A glutamate in a short loop between two strands sits in the middle of this site on bacterial translation initiation factor IF-1. The binder is an antibody Fv, numbered sequentially along each chain. Every structure and outcome here is computed, and none is measured.

Target: MPRPPDLVDGVVVEPLPDGMFWVELENGVKVLAHVADRLRTHFPRLLAGDRVRVELAETDRSRGRIKEIRR

Starting design: VH: QVQLVQSGAEVKKPGASVKVSCKASGYTFTRVIMNWVRQATGQGLEWMGWMQPYKGVTGYAQKFQGRVTMTRNTSISTAYMELSSLRSEDTAVYYCARNPRRDYSRWGTGMGVWGQGTTVTVSS VL: QSVLTQPPSVSAAPGQKVTISCSGSSSNIGDQSVYWYQQLPGTAPKLLIYSNNKRPSGIPDRFSGSKSGTSATLGITGLQTGDEADYYCGTWDTSGSGDYVFGGGTKLTVL

The two are predicted to dock like this:
């Protein structure tokens, strides 16, 4: 069954200032991502190597929103 | 060892469709993204899209959106690429290519293992 | 026509060094990992370099990659006649629909 078309698996490569992260998606694309509002309490705990699912911005494929954290 | 074996050469008329298969062995098929790339004679490489075999999620190159469909059959570890409304400029060698193997501590991306290629000729 | 620009050809003598450039933009080489592929005549491409400068198992260290700004470079030292091939850079381009893009290719001749 296809996944929702805008969620892609990824791995955190590098935490950045201001709650941003470089995330490398499983297709190889690197995106600048922030954590979705409902996950903000776990935001300081994301580290390089953590698995996530990312929603890509509709008009800017270089940006995304971390919607799921997969430990 | 890891191997991608593609279906044989195809000759098609303009307006037809072609479906190329890519059978994978030597790794867990569902864990690794498959790409499709084509190359016209004497020309460069052209990426067509990717497909993640576990859930069937795809991303198609803008040029092929609406004409290409990438699917798989996980029970036989086989990926498929179907291109419709063929034109003479679609004459090319079509490759499947998967990402490199992921290690526990490393990220494998790029097109690390390639099939042998499938020649598709579109002529009237 | 290619989003990534490569010289059409380069040449050098056996034993020498050559570099192959790949020029792009901030939406591709600037932000994204760069890959290099070798295509020997009549064969499928082979991955030489991934993640800008890393080599897959089996690729000798005389092949190297780097990037700076929006440009990337493949370096090949100790040239051998068996290195005659087409070389392609590739990377993701996040402008538009998020396509993977290849450079136009560079033919290496070893004289």

Initially, heavy-chain Ile33 and Asn99 meet that glutamate, target Glu26, while the light chain reaches target Trp22, Asn27 through Lys30, Arg61 and Ser62. Each step modifies the incumbent, the best design so far.

Light-chain Trp92 to Met, with light-chain Thr94 to Asp, is less likely to bind, by the model. The tryptophan covers target Asn27 through Val29 and hydrogen-bonds to the Asn27 backbone, while the threonine rests on target Arg61 and Ser62. The variant cannot be placed reliably, so its contacts offer no explanation.

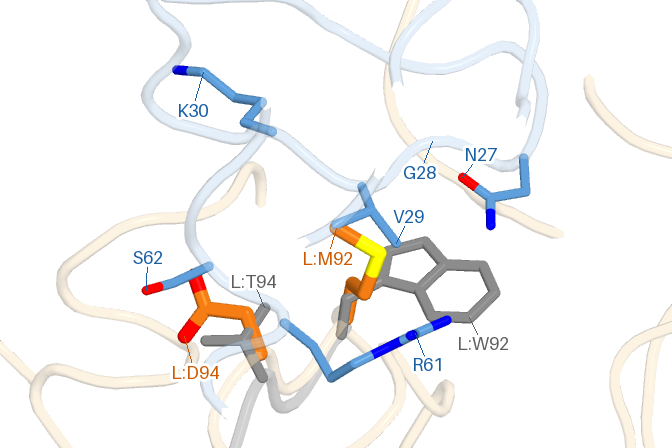
Light-chain Trp92 to Met and Thr94 to Asp are overlaid on the earlier pose, old side chains gray and new orange, with target Asn27 through Lys30, Arg61 and Ser62 blue. Here and below, any dashes link polar atoms that lie close in one sampled model; only those that persist from model to model count as bonds in the text.

Heavy-chain Lys55 to Tyr and Thr109 to Phe together make predicted binding less likely. The lysine lies near a like charge, target Arg53, and the threonine against target Glu24 and Gly28. Added bulk may outweigh any relief from repulsion, but no dependable pose supports this. The starting design stays.

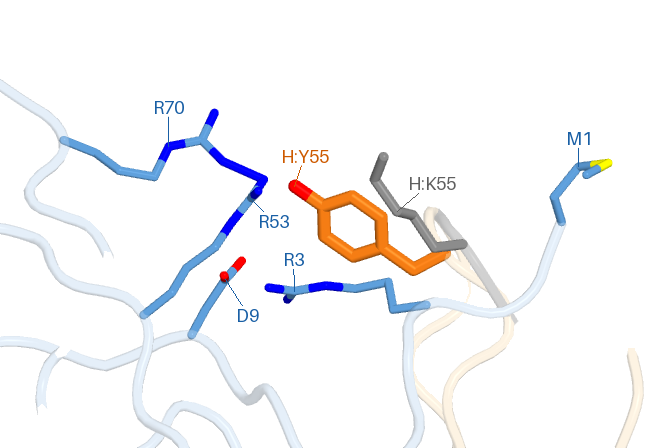
Heavy-chain Lys55 to Tyr is overlaid on the earlier pose near target Asp9 and Arg53.

With light-chain Asp31 to Tyr and Gln32 to Glu, the model finds binding less likely. The aspartate contacts target Trp22, and the glutamine hydrogen-bonds to the backbone of target Lys30. Glutamate lacks glutamine's hydrogen-bond donor, though the variant's uncertain placement leaves the cause open. Neither replacement is kept.

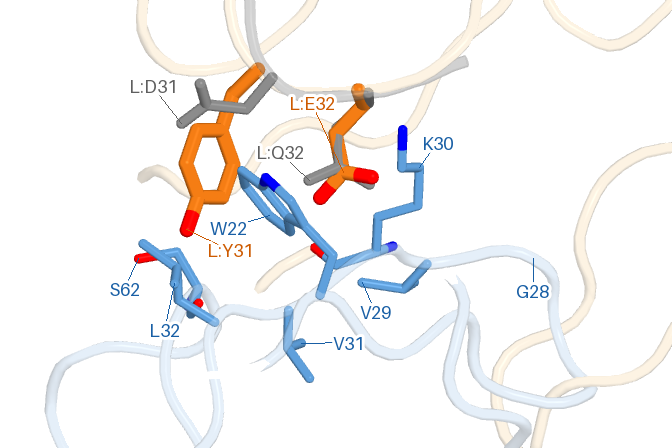
Light-chain Asp31 to Tyr and Gln32 to Glu are overlaid on the earlier pose beside target Trp22 and Lys30.

Heavy-chain Val32 to Gly, paired with light-chain Thr94 to Gln, is more likely to bind, by the model, and becomes the incumbent. The valine has no consistent contact, whereas glycine grazes target Glu26. The glutamine stays on target Ser62 and bonds to the backbone of target Lys30. The pose shifts: heavy-chain Asn99 loses its bond to target Glu26, but heavy-chain Arg101 forms a salt bridge with target Asp9, and heavy-chain Trp107 bonds to the backbone of target Glu24. Either replacement could drive this.

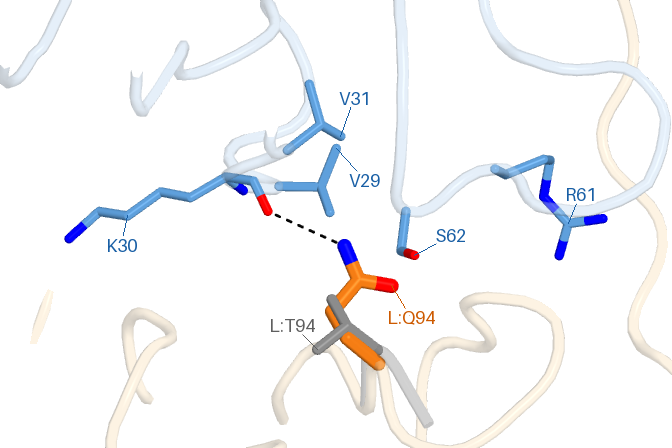
Light-chain Thr94 to Gln appears near target Lys30 and Ser62, with the old binder overlaid on the new pose.

Heavy-chain Lys55 to Asn makes modelled binding more likely and is carried forward. The lysine now lies against target Asp6, whereas asparagine hydrogen-bonds to the backbone of target Leu7. Heavy-chain Gln52 joins it there, heavy-chain Trp50 meets target Val8, and the heavy-chain Gly32 backbone bonds to target Glu26. A shorter, uncharged side chain seems to let this loop settle closer.

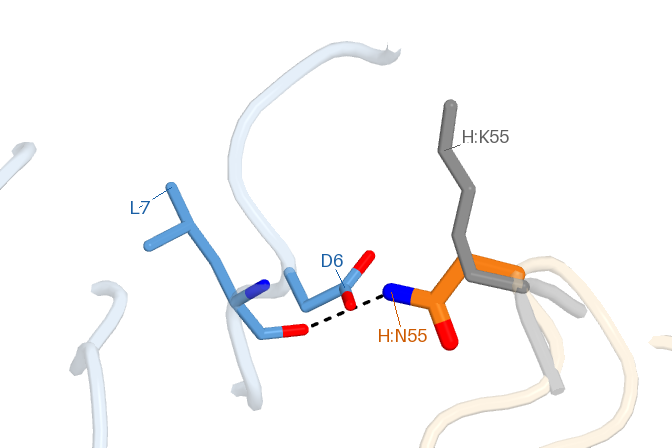
Heavy-chain Lys55 to Asn is shown with target Asp6 and Leu7.

Combining heavy-chain Arg101 to Asp with light-chain Gln94 to Thr leaves the design far less likely to bind, by the model. The arginine's salt bridges to target Asp9 and Glu26 disappear, and aspartate finds no lasting partner. Threonine keeps target Ser62 but loses the bond to target Lys30. Placing a negative charge beside an acidic patch is the likelier cause, although this step does not isolate it.

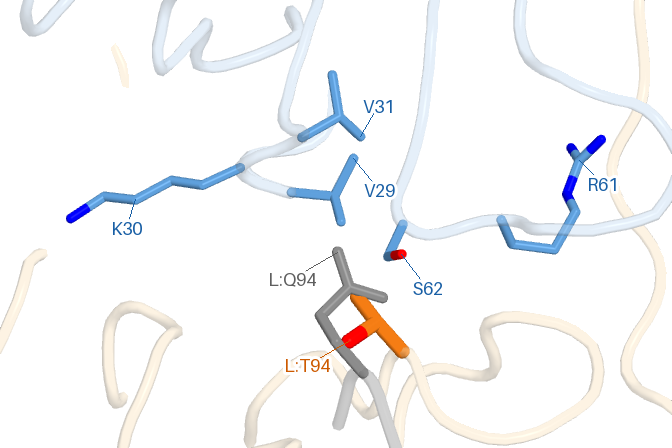
Light-chain Gln94 to Thr is shown with target Lys30, Arg61 and Ser62.

Light-chain Gln94 to Thr, this time with light-chain Gly98 to Ala, is predicted to be more likely to bind, and both enter the incumbent. Threonine again gives up the bond to target Lys30. Alanine trades glycine's backbone bond to target Arg61 for packing against Arg61 and Ser62. Target Arg61 also changes partners, losing heavy-chain Tyr60 and light-chain Asp99 while bonding to heavy-chain Thr58 and the side chain of light-chain Ser97. The added methyl may fit this loop more snugly, but the gain belongs to the pair.

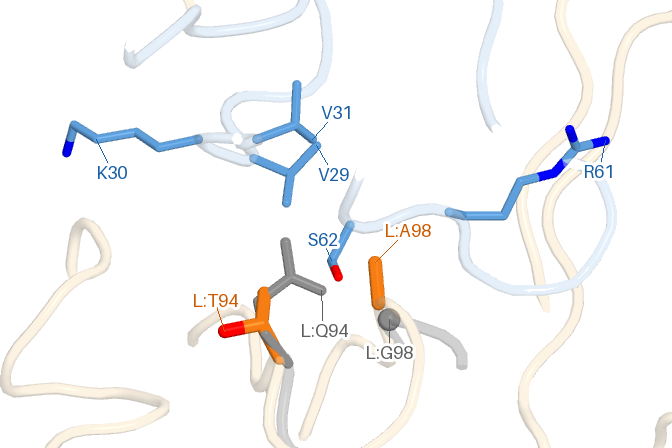
Light-chain Gln94 to Thr and Gly98 to Ala appear beside target Lys30, Arg61 and Ser62.

After heavy-chain Asn99 to Lys and light-chain Gly96 to Ile, computed binding is far less likely. Lysine retains the contact with target Asn27 and adds a bond to the backbone of target Glu26, while isoleucine, like glycine, only brushes target Asp60. However, heavy-chain Gly32 loses its bond, and heavy-chain Trp107 leaves target Asp9 and Gly10. The longer lysine may be displacing its neighbours.

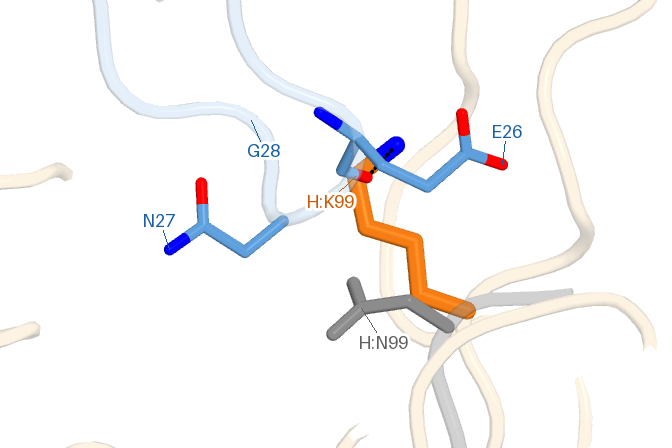
Heavy-chain Asn99 to Lys is shown with target Glu26, Asn27 and Gly28.

Heavy-chain Asn55 to Ile plus Trp107 to Leu is less likely to bind, by the model. Isoleucine exchanges bonds to the backbone of target Pro5 and Leu7 for packing on Asp6 and Leu7. The tryptophan spans target Asp9 through Val11 and Glu24 through Glu26, bonding to the backbone, whereas leucine scarcely reaches Glu24. Losing that broad ring and its donor probably matters more.

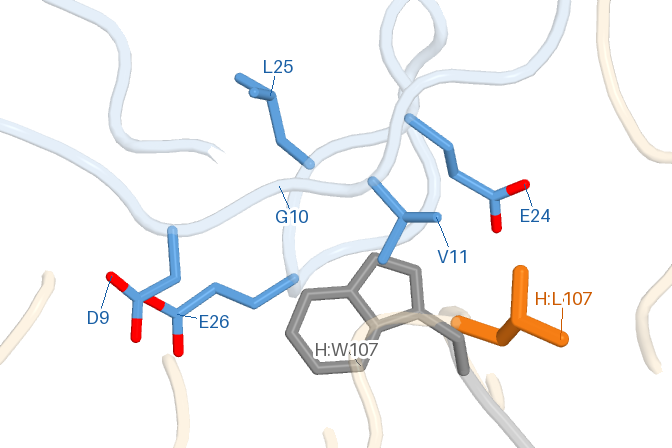
Heavy-chain Trp107 to Leu faces target Asp9 through Val11 and Glu24 through Glu26.

Heavy-chain Asn55 to Leu with light-chain Ser97 to Gly is about as likely to bind, by the model, so the incumbent stays. Leucine rests on target Leu7 without asparagine's hydrogen bonds, and glycine drops serine's bond to the backbone of target Arg61. Heavy-chain Val57 gains contact with target Val8, suggesting that packing can offset these polar losses.

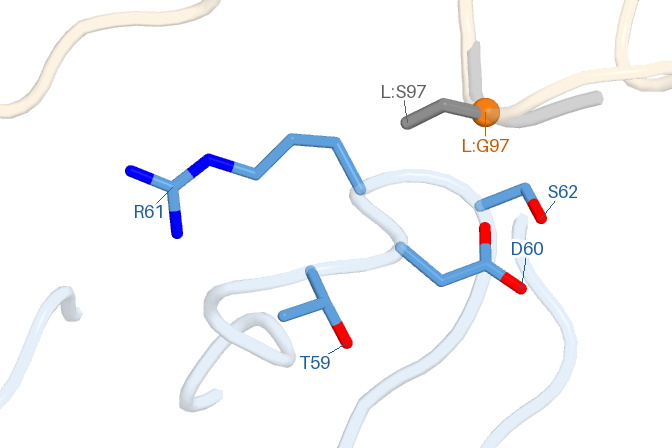
Light-chain Ser97 to Gly appears beside target Thr59 through Ser62.

Light-chain Trp92 to His, alone, makes predicted binding far less likely. Histidine still touches target Val29 but loses both the packing and the backbone bond at target Asn27. The smaller ring apparently cannot span this turn, a reading consistent with the earlier methionine variant.

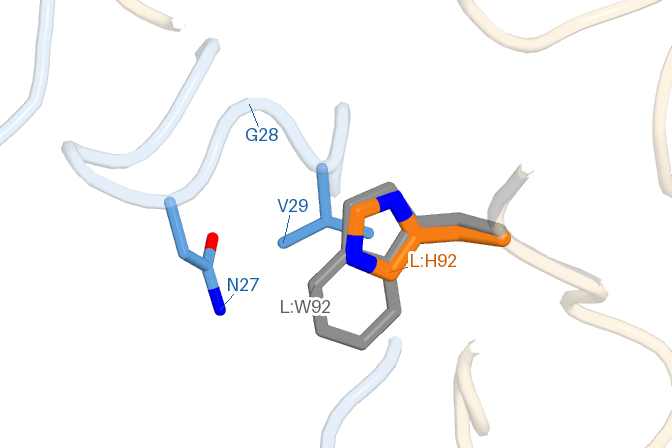
Light-chain Trp92 to His is shown with target Asn27, Gly28 and Val29.

The step joining heavy-chain Arg101 to Ile and light-chain Thr94 to Ser is less likely to bind, by the model. Isoleucine touches target Glu26 but cannot form arginine's salt bridges. Serine swaps packing on target Ser62 for a bond from its own backbone. The setback is milder than with aspartate, as expected if removing the positive charge costs less than reversing it, though the accompanying replacements differ.

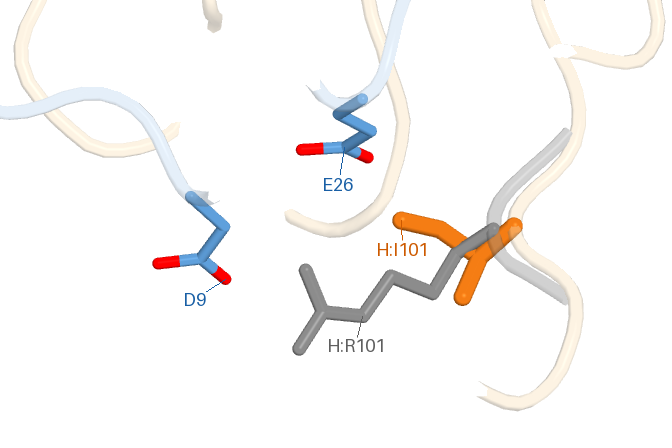
Heavy-chain Arg101 to Ile faces target Asp9 and Glu26.

With heavy-chain Gly32 to Glu, modelled binding is far less likely. Glycine's backbone bond to target Glu26 vanishes, glutamate makes no stable contact, and heavy-chain Trp50 and Gln52 lose contacts too. Charge repulsion and bulk are both plausible, since the earlier, uncharged valine also lacks this bond.

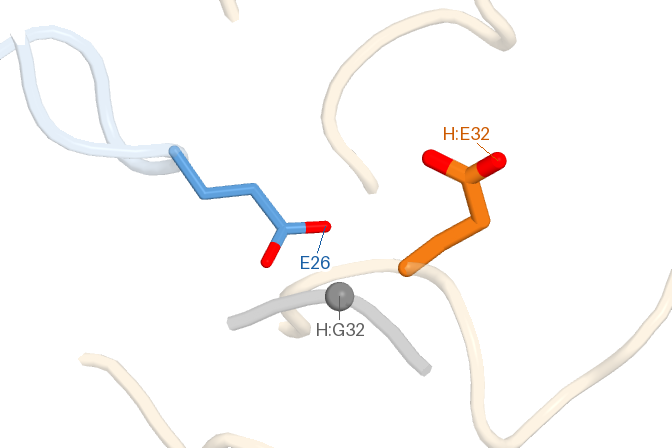
Heavy-chain Gly32 to Glu is shown with target Glu26.

Heavy-chain Asn55 to Gln and Asn99 to Lys give a design far less likely to bind, by the model. The pose moves, glutamine holds neither target Pro5 nor Leu7, and lysine only skims target Asn27. Heavy-chain Gly32, Ile33 and Trp50 also lose contacts. Both variants carrying this lysine fare badly, which casts suspicion on it without isolating it.

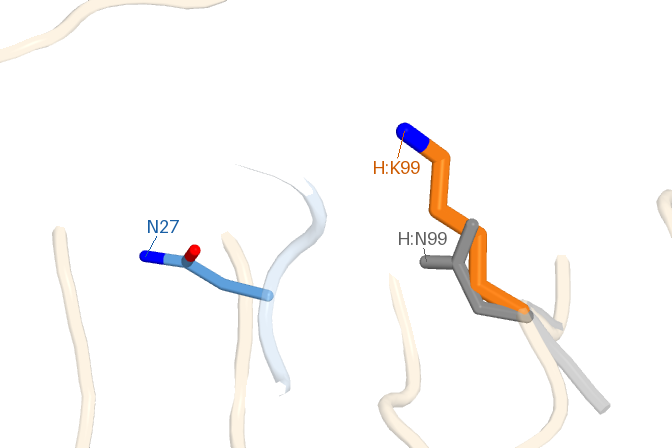
Heavy-chain Asn99 to Lys appears near target Asn27, with the old binder overlaid on the new pose.

Heavy-chain Trp50 to His, alongside light-chain Asp31 to Ser, makes computed binding far less likely. Tryptophan covers target Val8 and Leu56, whereas histidine meets target Asn27 in a shifted pose that loses hydrogen bonds to target Leu7 and Arg61. The light-chain position is marginal before and after, so the lost hydrophobic cover is the more plausible cause.

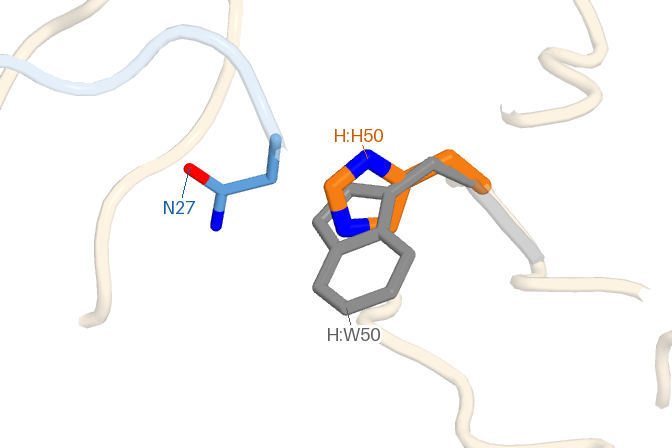
Heavy-chain Trp50 to His appears near target Asn27, with the old binder overlaid on the new pose.

The best design overall carries heavy-chain Val32 to Gly, heavy-chain Lys55 to Asn and light-chain Gly98 to Ala. By the model, it is far more likely to bind than the start, and its interface is confidently predicted.

Final design: VH: QVQLVQSGAEVKKPGASVKVSCKASGYTFTRGIMNWVRQATGQGLEWMGWMQPYNGVTGYAQKFQGRVTMTRNTSISTAYMELSSLRSEDTAVYYCARNPRRDYSRWGTGMGVWGQGTTVTVSS VL: QSVLTQPPSVSAAPGQKVTISCSGSSSNIGDQSVYWYQQLPGTAPKLLIYSNNKRPSGIPDRFSGSKSGTSATLGITGLQTGDEADYYCGTWDTSGSADYVFGGGTKLTVL

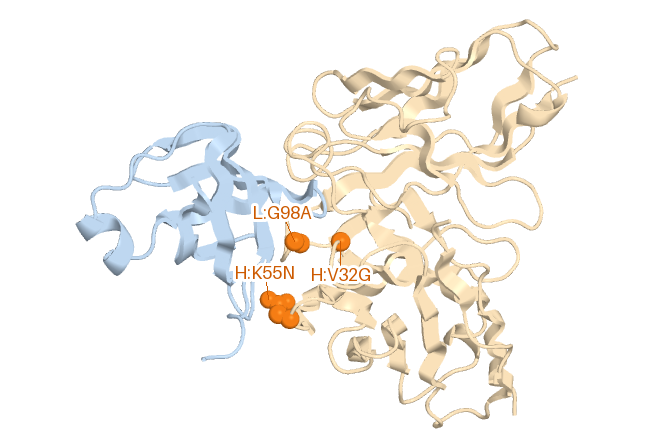
The whole final complex shows the target pale blue, the binder pale orange and the side chains that differ from the start as orange spheres.

The predictions favor a binder that surrounds the target's Glu26 loop, with glycine at heavy-chain 32 offering its backbone and arginine at heavy-chain 101 pairing with target Asp9 and Glu26. They favor tryptophan at light-chain 92 over target Asn27 and Val29 and, on evidence from paired replacements, at heavy-chain 50 over target Val8 and Leu56 and at heavy-chain 107 across the strands. Heavy-chain 55 suits asparagine and appears to tolerate leucine, while light-chain Thr94 and Ala98 together suit target Arg61 and Ser62. They disfavor acidic side chains facing target Glu26, smaller substitutes for these tryptophans, and lysine at heavy-chain 55 and probably at heavy-chain 99.